# Designing a minibinder for an Asp23/Gls24 family protein

Our target is an Asp23/Gls24 family envelope stress response protein from Corynebacterium falsenii.

Target sequence: MTNPTRTGADAISAASLVKLVESIPGVAGMEAGVVSTLRAIDARIRRRNGDQRARYGLVIDHEQHLVTVEVSLNHGTRVLTVVEKIQHAIKDALRDALSDAATDYTVLVRVQSMS

Starting binder sequence: VNFPVSGSLANLLWLLAEKPNEIYVVVRIRKKDFSEKVAEKLRTQIRKVLKRLEAGLELVDEKPTVEPDAEDPNYVIVEFPARDA

In silico complex, binder last:
């Protein structure tokens, strides 16, 4: 059964994107890094809204049009190959939820570890 | 990954921009411990780590970008451009 679709920020969730990323071959897991990330991730602001995305290393900033993802990859994984798959998967999900507005979004991937 | 640089520790982070061809190896280090000489030591250490991990990346022969850390101005963020190896 399909619920009524909402357009905009409410149509997509960090939790759904986490499940998507975890399903990509080469991704060992997702977790928030110990060190706050560079210029692209600011979990302080997003956690004020109680969003679960900060707990799993994925943050959606609809005002800056930015999705930041923190992952661990399997050893021997070609980083660029898996990162490209992650970025494409997230961009596709954004397009499904936000239509043409999705093209304004940037997807940054932080690889925290490889094991 | 932590690098011992001049009695300091630096964290290795990978940051990728919106485009696949814009990949960086990112290091966070105290501002007082950073210099052009330290940048070259970090580059050497990063190359060794990339090879050991079989990451499929190599550093581009360009000067890194240095920016203040947004969370703590006593640190800098050093970005080494990389490409598919």
């Amino acid at each position: 059964m399909t619920n009524p679709t909402r357009t905009g920020a409410d149509a997509i969730s960090a939790a759904s994107l986490v499940k998507l990323v975890e399903s990509i071959p080469g991704v060992a897991g997702m977790e928030a890094g110990v060190v706050s990330t560079l210029r692209a991730i600011d979990a302080r602001i997003r956690r004020r809204n109680g969003d679960q995305r900060a707990r799993y290393g994925l943050v959606i900033d609809h005002e800056q049009h930015l999705v930041t993802v923190e992952v661990s990859l399997n050893h021997g994984t070609r980083v660029l190959t898996v990162v490209e798959k992650i970025q494409h998967a997230i961009k596709d999900a954004l397009r499904d939820a936000l239509s043409d507005a999705a093209t304004d979004y940037t997807v940054l991937v932080r690889v925290q570890s490889m094991s | 990954v932590n690098f011992p640089v001049s009695g300091s520790l630096a964290n290795l982070l990978w940051l990728l921009a919106e485009k696949p061809n814009e990949i960086y190896v990112v290091v966070r280090i105290r501002k007082k411990d950073f210099s052009e000489k330290v940048a070259e030591k970090l580059r050497t250490q990063i190359r060794k780590v990339l090879k050991r991990l079989e990451a499929g990346l190599e550093l581009v022969d360009e000067k890194p970008t240095v920016e203040p850390d947004a969370e703590d101005p006593n640190y800098v963020i050093v970005e080494f451009p990389a490409r598919d190896a």

Every structure and outcome we discuss is computed, and none comes from an experiment.

## Trial 1

We begin with two binder mutations, Trp14 to Asn and Asn21 to Gly. Trp14, in the first strand, packs against the target's Val111 and pairs with its backbone. Asn21, in a loop, has no steady contact.

Together they are predicted to stabilize the complex greatly, so this becomes the current lead. The pose shifts: Asn14 hydrogen-bonds to target Arg110, Gly21's backbone bonds to target Glu84, and binder Leu15 takes over the pairing with Val111. The strand seems to have found a better alignment, though we cannot credit either mutation alone.

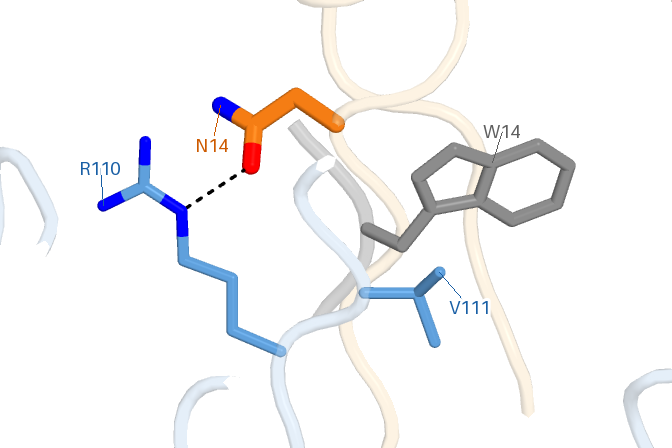
Binder Trp14 to Asn beside target Arg110 and Val111, with the old side chain gray, the new one orange and target residues blue. Dashes in these pictures mark polar contacts in a single prediction; only those that persist from model to model count as bonds in the text.

## Trial 2

Next come Asn14 to Trp and Gly21 to Ile, at the binder positions that hydrogen-bond to the target's Arg110 and Glu84.

The prediction is a severely destabilized complex, with no reliable pose. Since the starting binder docks with Trp14, suspicion falls on Ile21, whose branched side chain may prevent a loop shape that glycine allows.

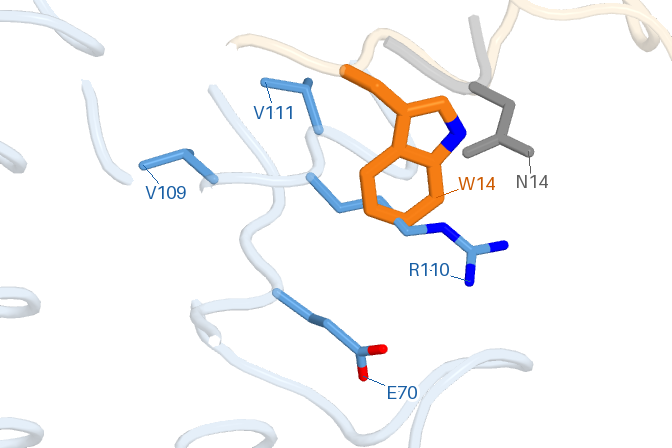
Binder Asn14 to Trp, overlaid on the earlier pose, near target Val109, Arg110 and Val111.

## Trial 3

Now we change binder Glu54 to Tyr and Ala85 to Asn, both in loops. Glu54 rests against the target's His75, while Ala85 just grazes its Arg78.

This pair is predicted to destabilize the complex sharply. Tyr54 lies against target Val79 instead, Asn85 still only grazes Arg78, and binder Arg52 loses its backbone bond to His75. The bulky ring may be dislodging this edge of the interface.

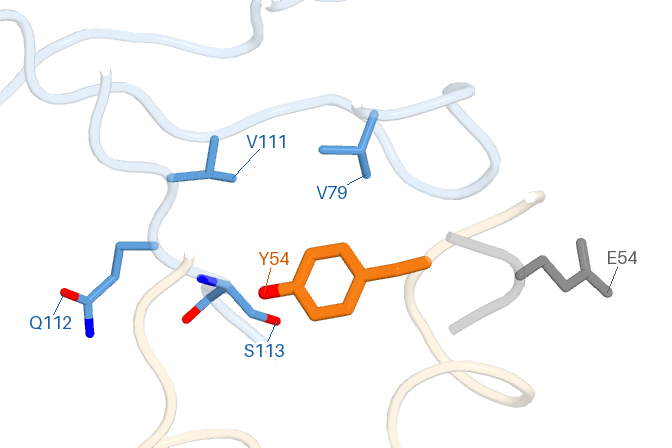
Binder Glu54 to Tyr, with the old binder overlaid on the new pose, near target Val79, Val111, Gln112 and Ser113.

## Trial 4

Here is a charge reversal, Glu18 to Lys. This binder loop residue packs against the target's Thr106 and Leu108 and makes a backbone hydrogen bond to its Gln87.

Predicted stability is essentially unchanged, and we keep the current lead. Lys18 only brushes target Gln87, Thr106 and Val107, so neither the charge nor those earlier contacts seem to matter much.

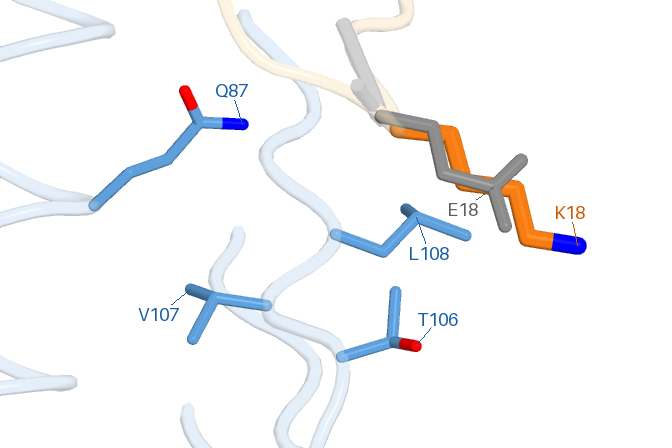
Binder Glu18 to Lys among target Gln87, Thr106, Val107 and Leu108.

## Trial 5

We now pair Leu12 to Gln with Glu18 to Pro. Binder Leu12 sits in a loop with no steady partner, and Glu18 meets the target's Gln87, Thr106 and Leu108.

The combination is predicted to stabilize the complex, and we carry both forward. Gln12 finds no steady partner either, and Pro18 touches the target only lightly, but binder Pro20 now packs against target Gln87. Proline may stiffen the loop usefully, or glutamine may suit an exposed site better than leucine does.

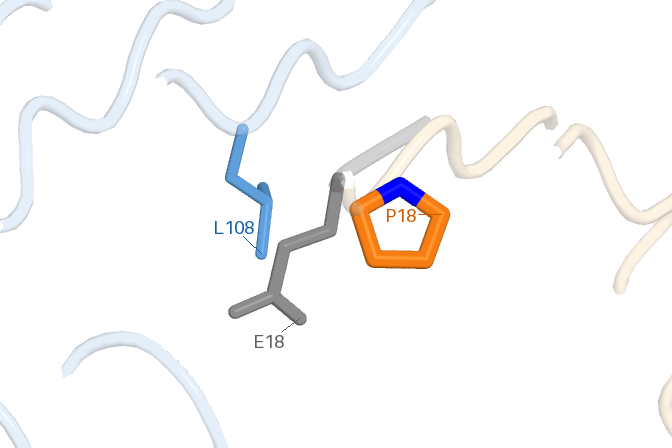
Binder Glu18 to Pro, with the old binder overlaid on the new pose, beside target Leu108.

## Trial 6

Consider binder Leu16 to Glu with Glu54 to Ile. In the current lead, Leu16 reaches from the first strand to the target's Leu108 and Arg110, and Glu54 lies against its His75.

A large destabilization of the complex is predicted, and no dependable pose emerges. Branched isoleucine might strain the loop at 54, but without contacts to inspect we cannot separate the two mutations.

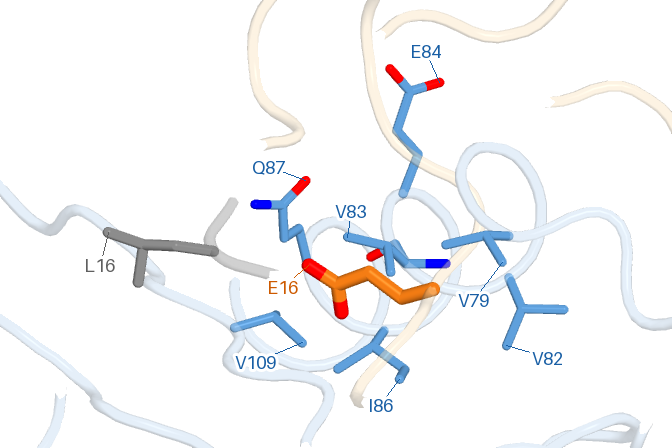
Binder Leu16 to Glu, overlaid on the earlier pose, near target Val83, Gln87 and Val109.

## Trial 7

This time Leu16 to Asn accompanies Ala85 to Leu. Binder Leu16 covers the target's Leu108 and Arg110, and Ala85 now offers a backbone hydrogen bond to its Arg78.

The model predicts a strongly destabilized complex and cannot place the binder with confidence. Asparagine is short and a poor strand former, and leucine may crowd the binder's tip. Either could be responsible.

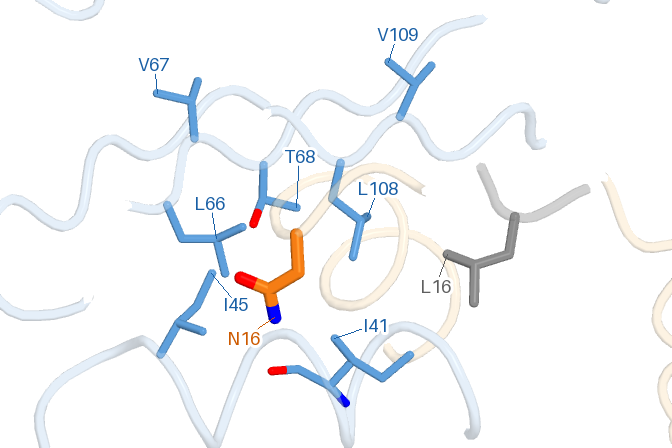
Binder Leu16 to Asn, overlaid on the earlier pose, near target Thr68, Leu108 and Val109.

## Trial 8

We turn to Leu53 to Pro and Ile77 to Val. Leu53, in the binder's helix, packs against target Met114 and bonds backbone to backbone with target Gly76. Ile77, in the last strand, skims target Thr37.

These mutations are predicted to destabilize the complex heavily, leaving no trustworthy pose. Proline is the likelier cause, because it lacks an amide hydrogen and tends to distort helices.

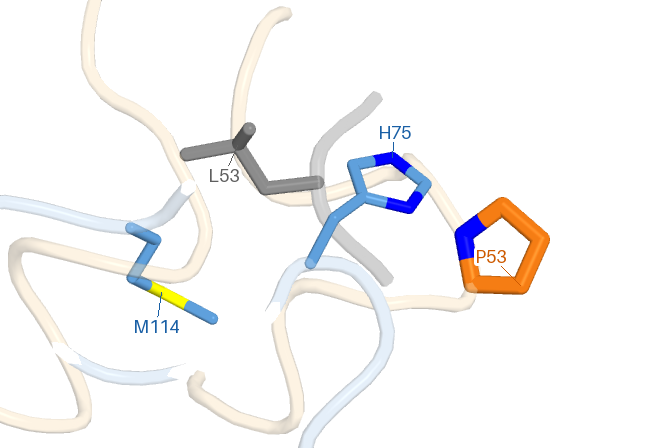
Binder Leu53 to Pro, overlaid on the earlier pose, beside target His75 and Met114.

## Trial 9

Two binder loops change here, with Pro20 to Asn and Glu54 to Gln. Pro20 leans on the target's Gln87, and Glu54 on its His75.

The result is a predicted destabilization of the complex. Asn20 keeps the Gln87 contact and adds a hydrogen bond to target His88, while Gln54 only brushes His75 and its neighbors. Perhaps the new bond cannot repay the loss of proline's rigidity or the looser fit at 54.

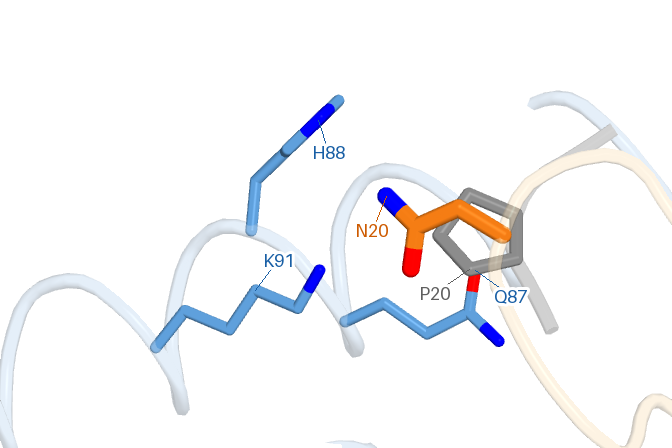
Binder Pro20 to Asn near target Gln87, His88 and Lys91.

## Trial 10

Now take Asn14 to Trp by itself. In the current lead, this binder asparagine makes only glancing contact with the target's Leu38 and Val111.

Tryptophan is predicted to stabilize the complex, and we adopt it. It packs against target Arg110, plausibly because a broad aromatic ring suits arginine's long chain and flat, charged end. This also points to Ile21 as the trouble in trial 2, and to Gly21 as the lasting benefit from trial 1.

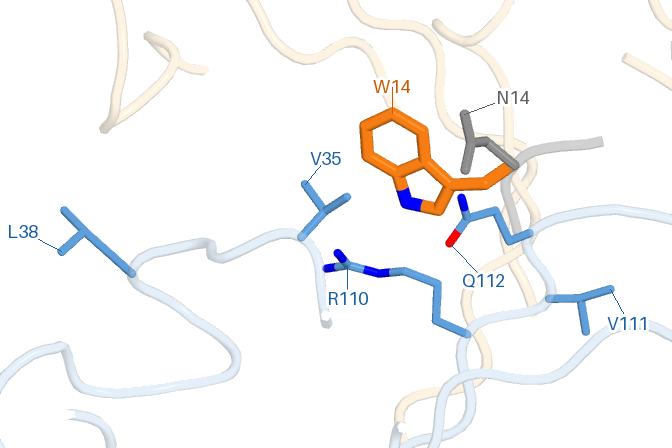
Binder Asn14 to Trp near target Val35, Leu38, Arg110 and Val111.

## Trial 11

We try Leu16 to Glu alone, replacing the binder side chain that lies across the target's Leu108 and Arg110.

The complex is predicted to be about as stable as before, so Leu16 stays. Glu16 keeps both packing contacts and forms salt bridges with target Arg39 and Arg110. Their benefit may be offset by the cost of taking charges out of water. Ile54 now looks more suspect in trial 6, although that design lacked Trp14.

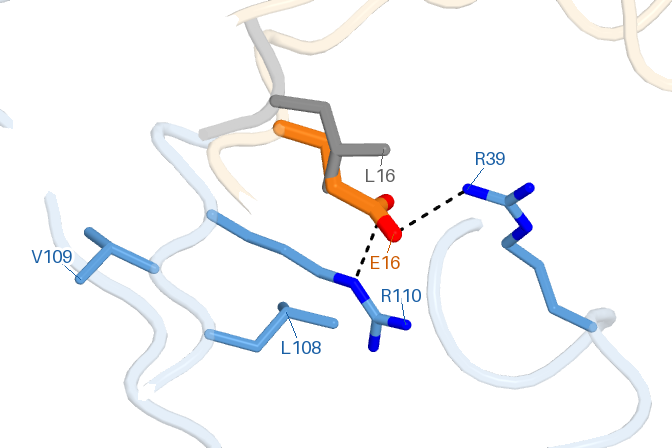
Binder Leu16 to Glu near target Arg39, Leu108, Val109 and Arg110.

## Trial 12

Next we combine Trp14 to Glu with Asp84 to Gln. Binder Trp14 lies against target Arg110, and Asp84, in the last strand, forms a salt bridge with target Arg78.

Together they are predicted to destabilize the complex. Glu14 forms a salt bridge with Arg110 and packs against target Leu38, but neutral Gln84 makes only faint contact with Arg78. Losing the ring, the original charge pair, or both probably outweighs the new contacts.

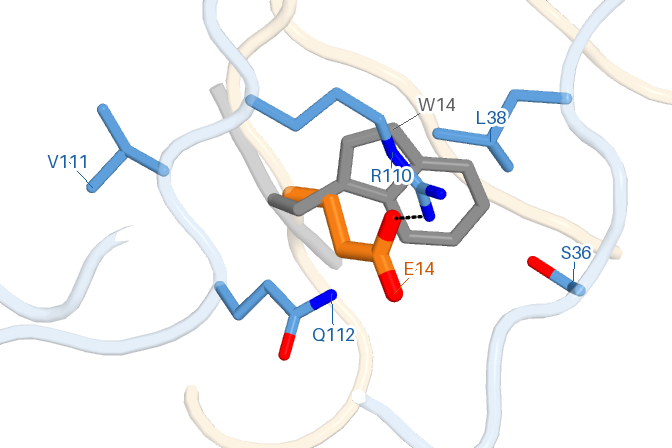
Binder Trp14 to Glu near target Leu38, Arg110 and Val111.

## Trial 13

What about Leu53 to Asn? The binder's leucine meets target Met114 with its side chain and target Gly76 with its backbone.

Predicted stability holds about level, and the current lead stands. Asn53 preserves both interactions, suggesting that the backbone matters more here than a hydrophobic side chain does. That fits our reading of proline in trial 8.

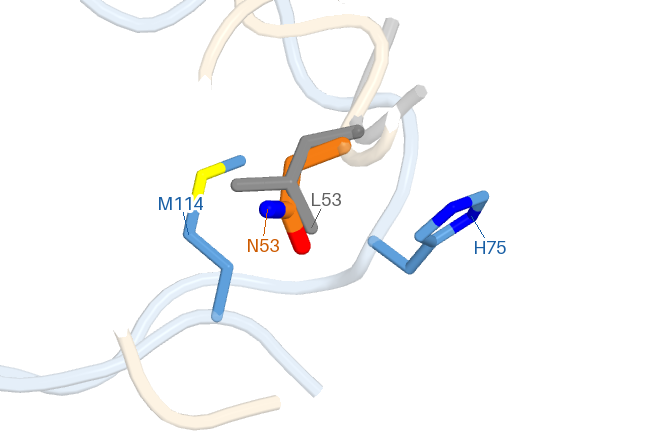
Binder Leu53 to Asn beside target His75 and Met114.

## Trial 14

We move to Asn11 to Glu and Lys19 to Arg, both in binder loops. Asn11 has no steady contact, and Lys19 skims the target's Gln87 and Val107.

Neither stabilization nor destabilization is predicted to any real degree, and we keep neither mutation. Glu11 finds no partner and Arg19 skims the same residues, so both positions appear peripheral.

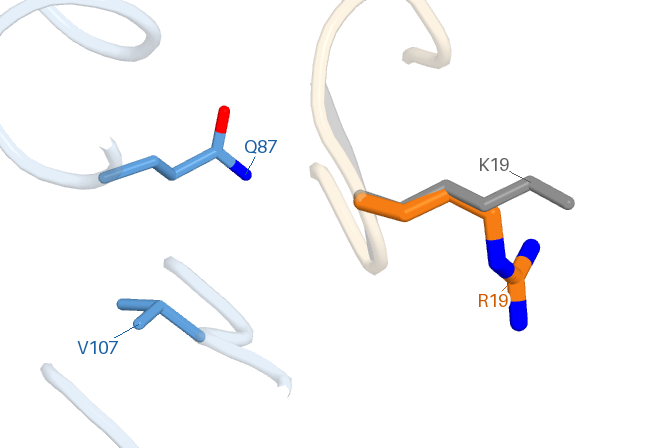
Binder Lys19 to Arg near target Gln87 and Val107.

## Trial 15

Here we make Leu15 to Ile and Glu54 to Gly. Leu15, in the binder's first strand, packs against target Val79 and Val111 and pairs with Val111's backbone. Glu54 rests on target His75.

The pair leaves predicted stability much as it is, so the current lead remains. Ile15 reproduces leucine's contacts. Gly54 only grazes the target's loop from Gly76 to Arg78, and binder Ala85 loses its bond to Arg78. The glutamate side chain seems dispensable, unless isoleucine is compensating.

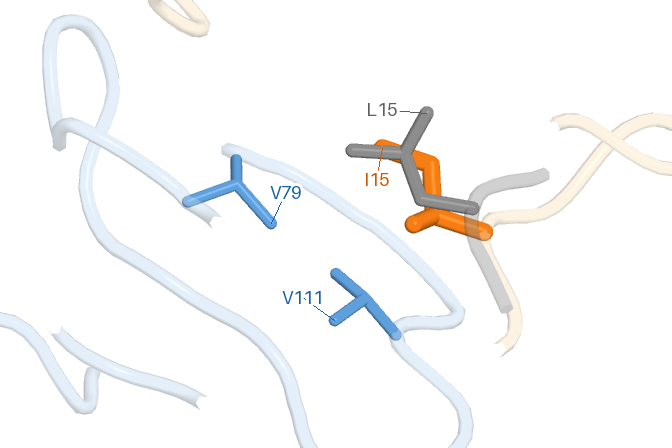
Binder Leu15 to Ile beside target Val79 and Val111.

## Trial 16

Now comes Leu15 to Glu with Gly56 to Tyr. Binder Leu15 sits against the target's Val79 and Val111, while Gly56, in a loop, lightly touches its Arg78.

We get a large predicted destabilization of the complex, with no credible pose. A charge against those valines should be costly, and tyrosine may not fit where glycine sits, but we cannot divide the blame.

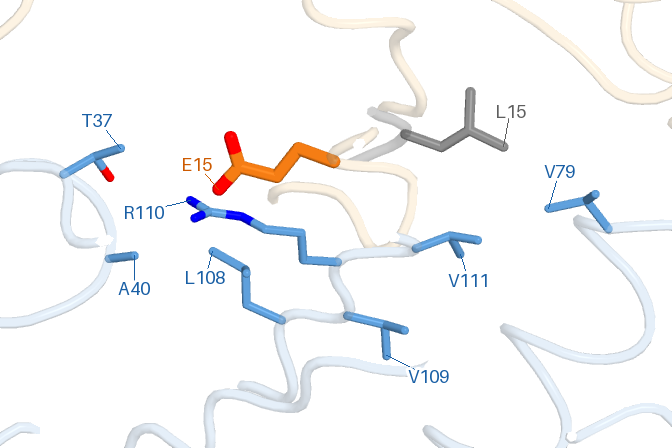
Binder Leu15 to Glu, overlaid on the earlier pose, near target Val79, Val109 and Val111.

## Trial 17

We take Leu15 to Ile on its own, at the binder position that contacts the target's Val79 and Val111.

No appreciable change in stability is predicted, so Leu15 stays. Isoleucine retains the packing and the backbone pairing, suggesting that either hydrophobic shape will do. It also implies that Gly54 was roughly neutral in trial 15.

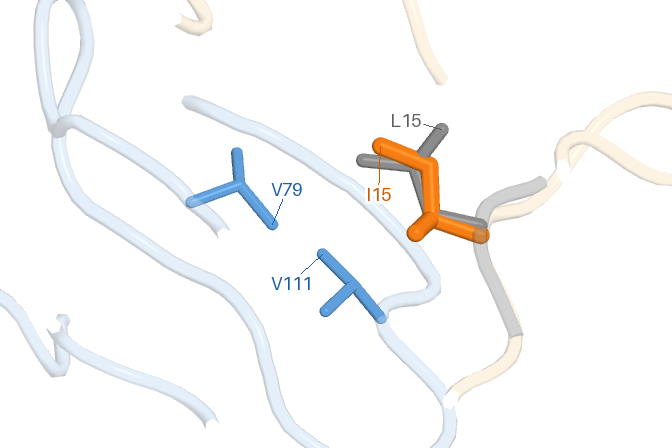
Binder Leu15 to Ile next to target Val79 and Val111.

## What the predictions favor

The best design is the one from trial 10. It differs from the start by Leu12 to Gln, Glu18 to Pro and Asn21 to Gly, and is predicted to form a much more stable complex, with a confidently modelled interface.

Final binder sequence: VNFPVSGSLANQLWLLAPKPGEIYVVVRIRKKDFSEKVAEKLRTQIRKVLKRLEAGLELVDEKPTVEPDAEDPNYVIVEFPARDA

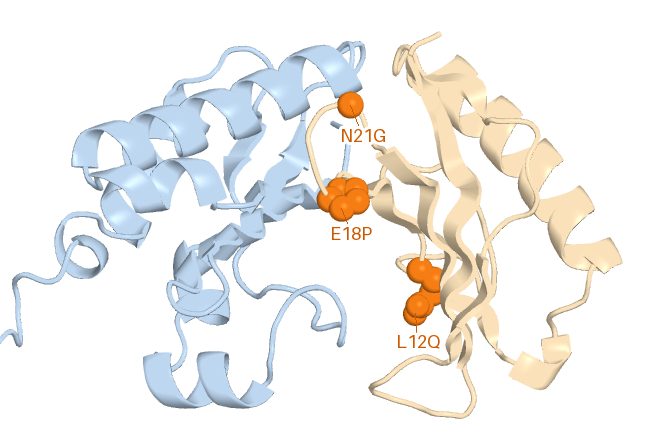
The whole final complex, with the target pale blue, the binder pale orange and side chains that differ from the start as orange spheres.

The predictions favor a binder strand that pairs with the target's edge, through binder positions 15 and 17 against target Val111 and Val109. Along it, they prefer tryptophan at 14 against target Arg110, leucine or isoleucine at 15, and leucine or glutamate at 16. The following loop does best with prolines at 18 and 20 and glycine at 21, near the target's Gln87 and Glu84, though none of these is tested in isolation.

Elsewhere, binder Ile23 and Leu57 cover the hydrophobic patch at target Val79 and Leu80, and the backbone of binder residues 52, 53 and 55 grips target His75, Gly76 and Val79. The binder's acidic Glu79 and Asp84 meet target Arg39 and Arg78.

The cautions come from paired mutations and are less certain. The predictions argue against a charge at binder position 15, asparagine at 16, proline at 53, bulky residues at 21, 54, 56 or 85, and losing the acid at 84. Above all, they favor preserving the backbone fit and the packing around it, since added salt bridges and hydrogen bonds do not reliably stabilize the modelled complex.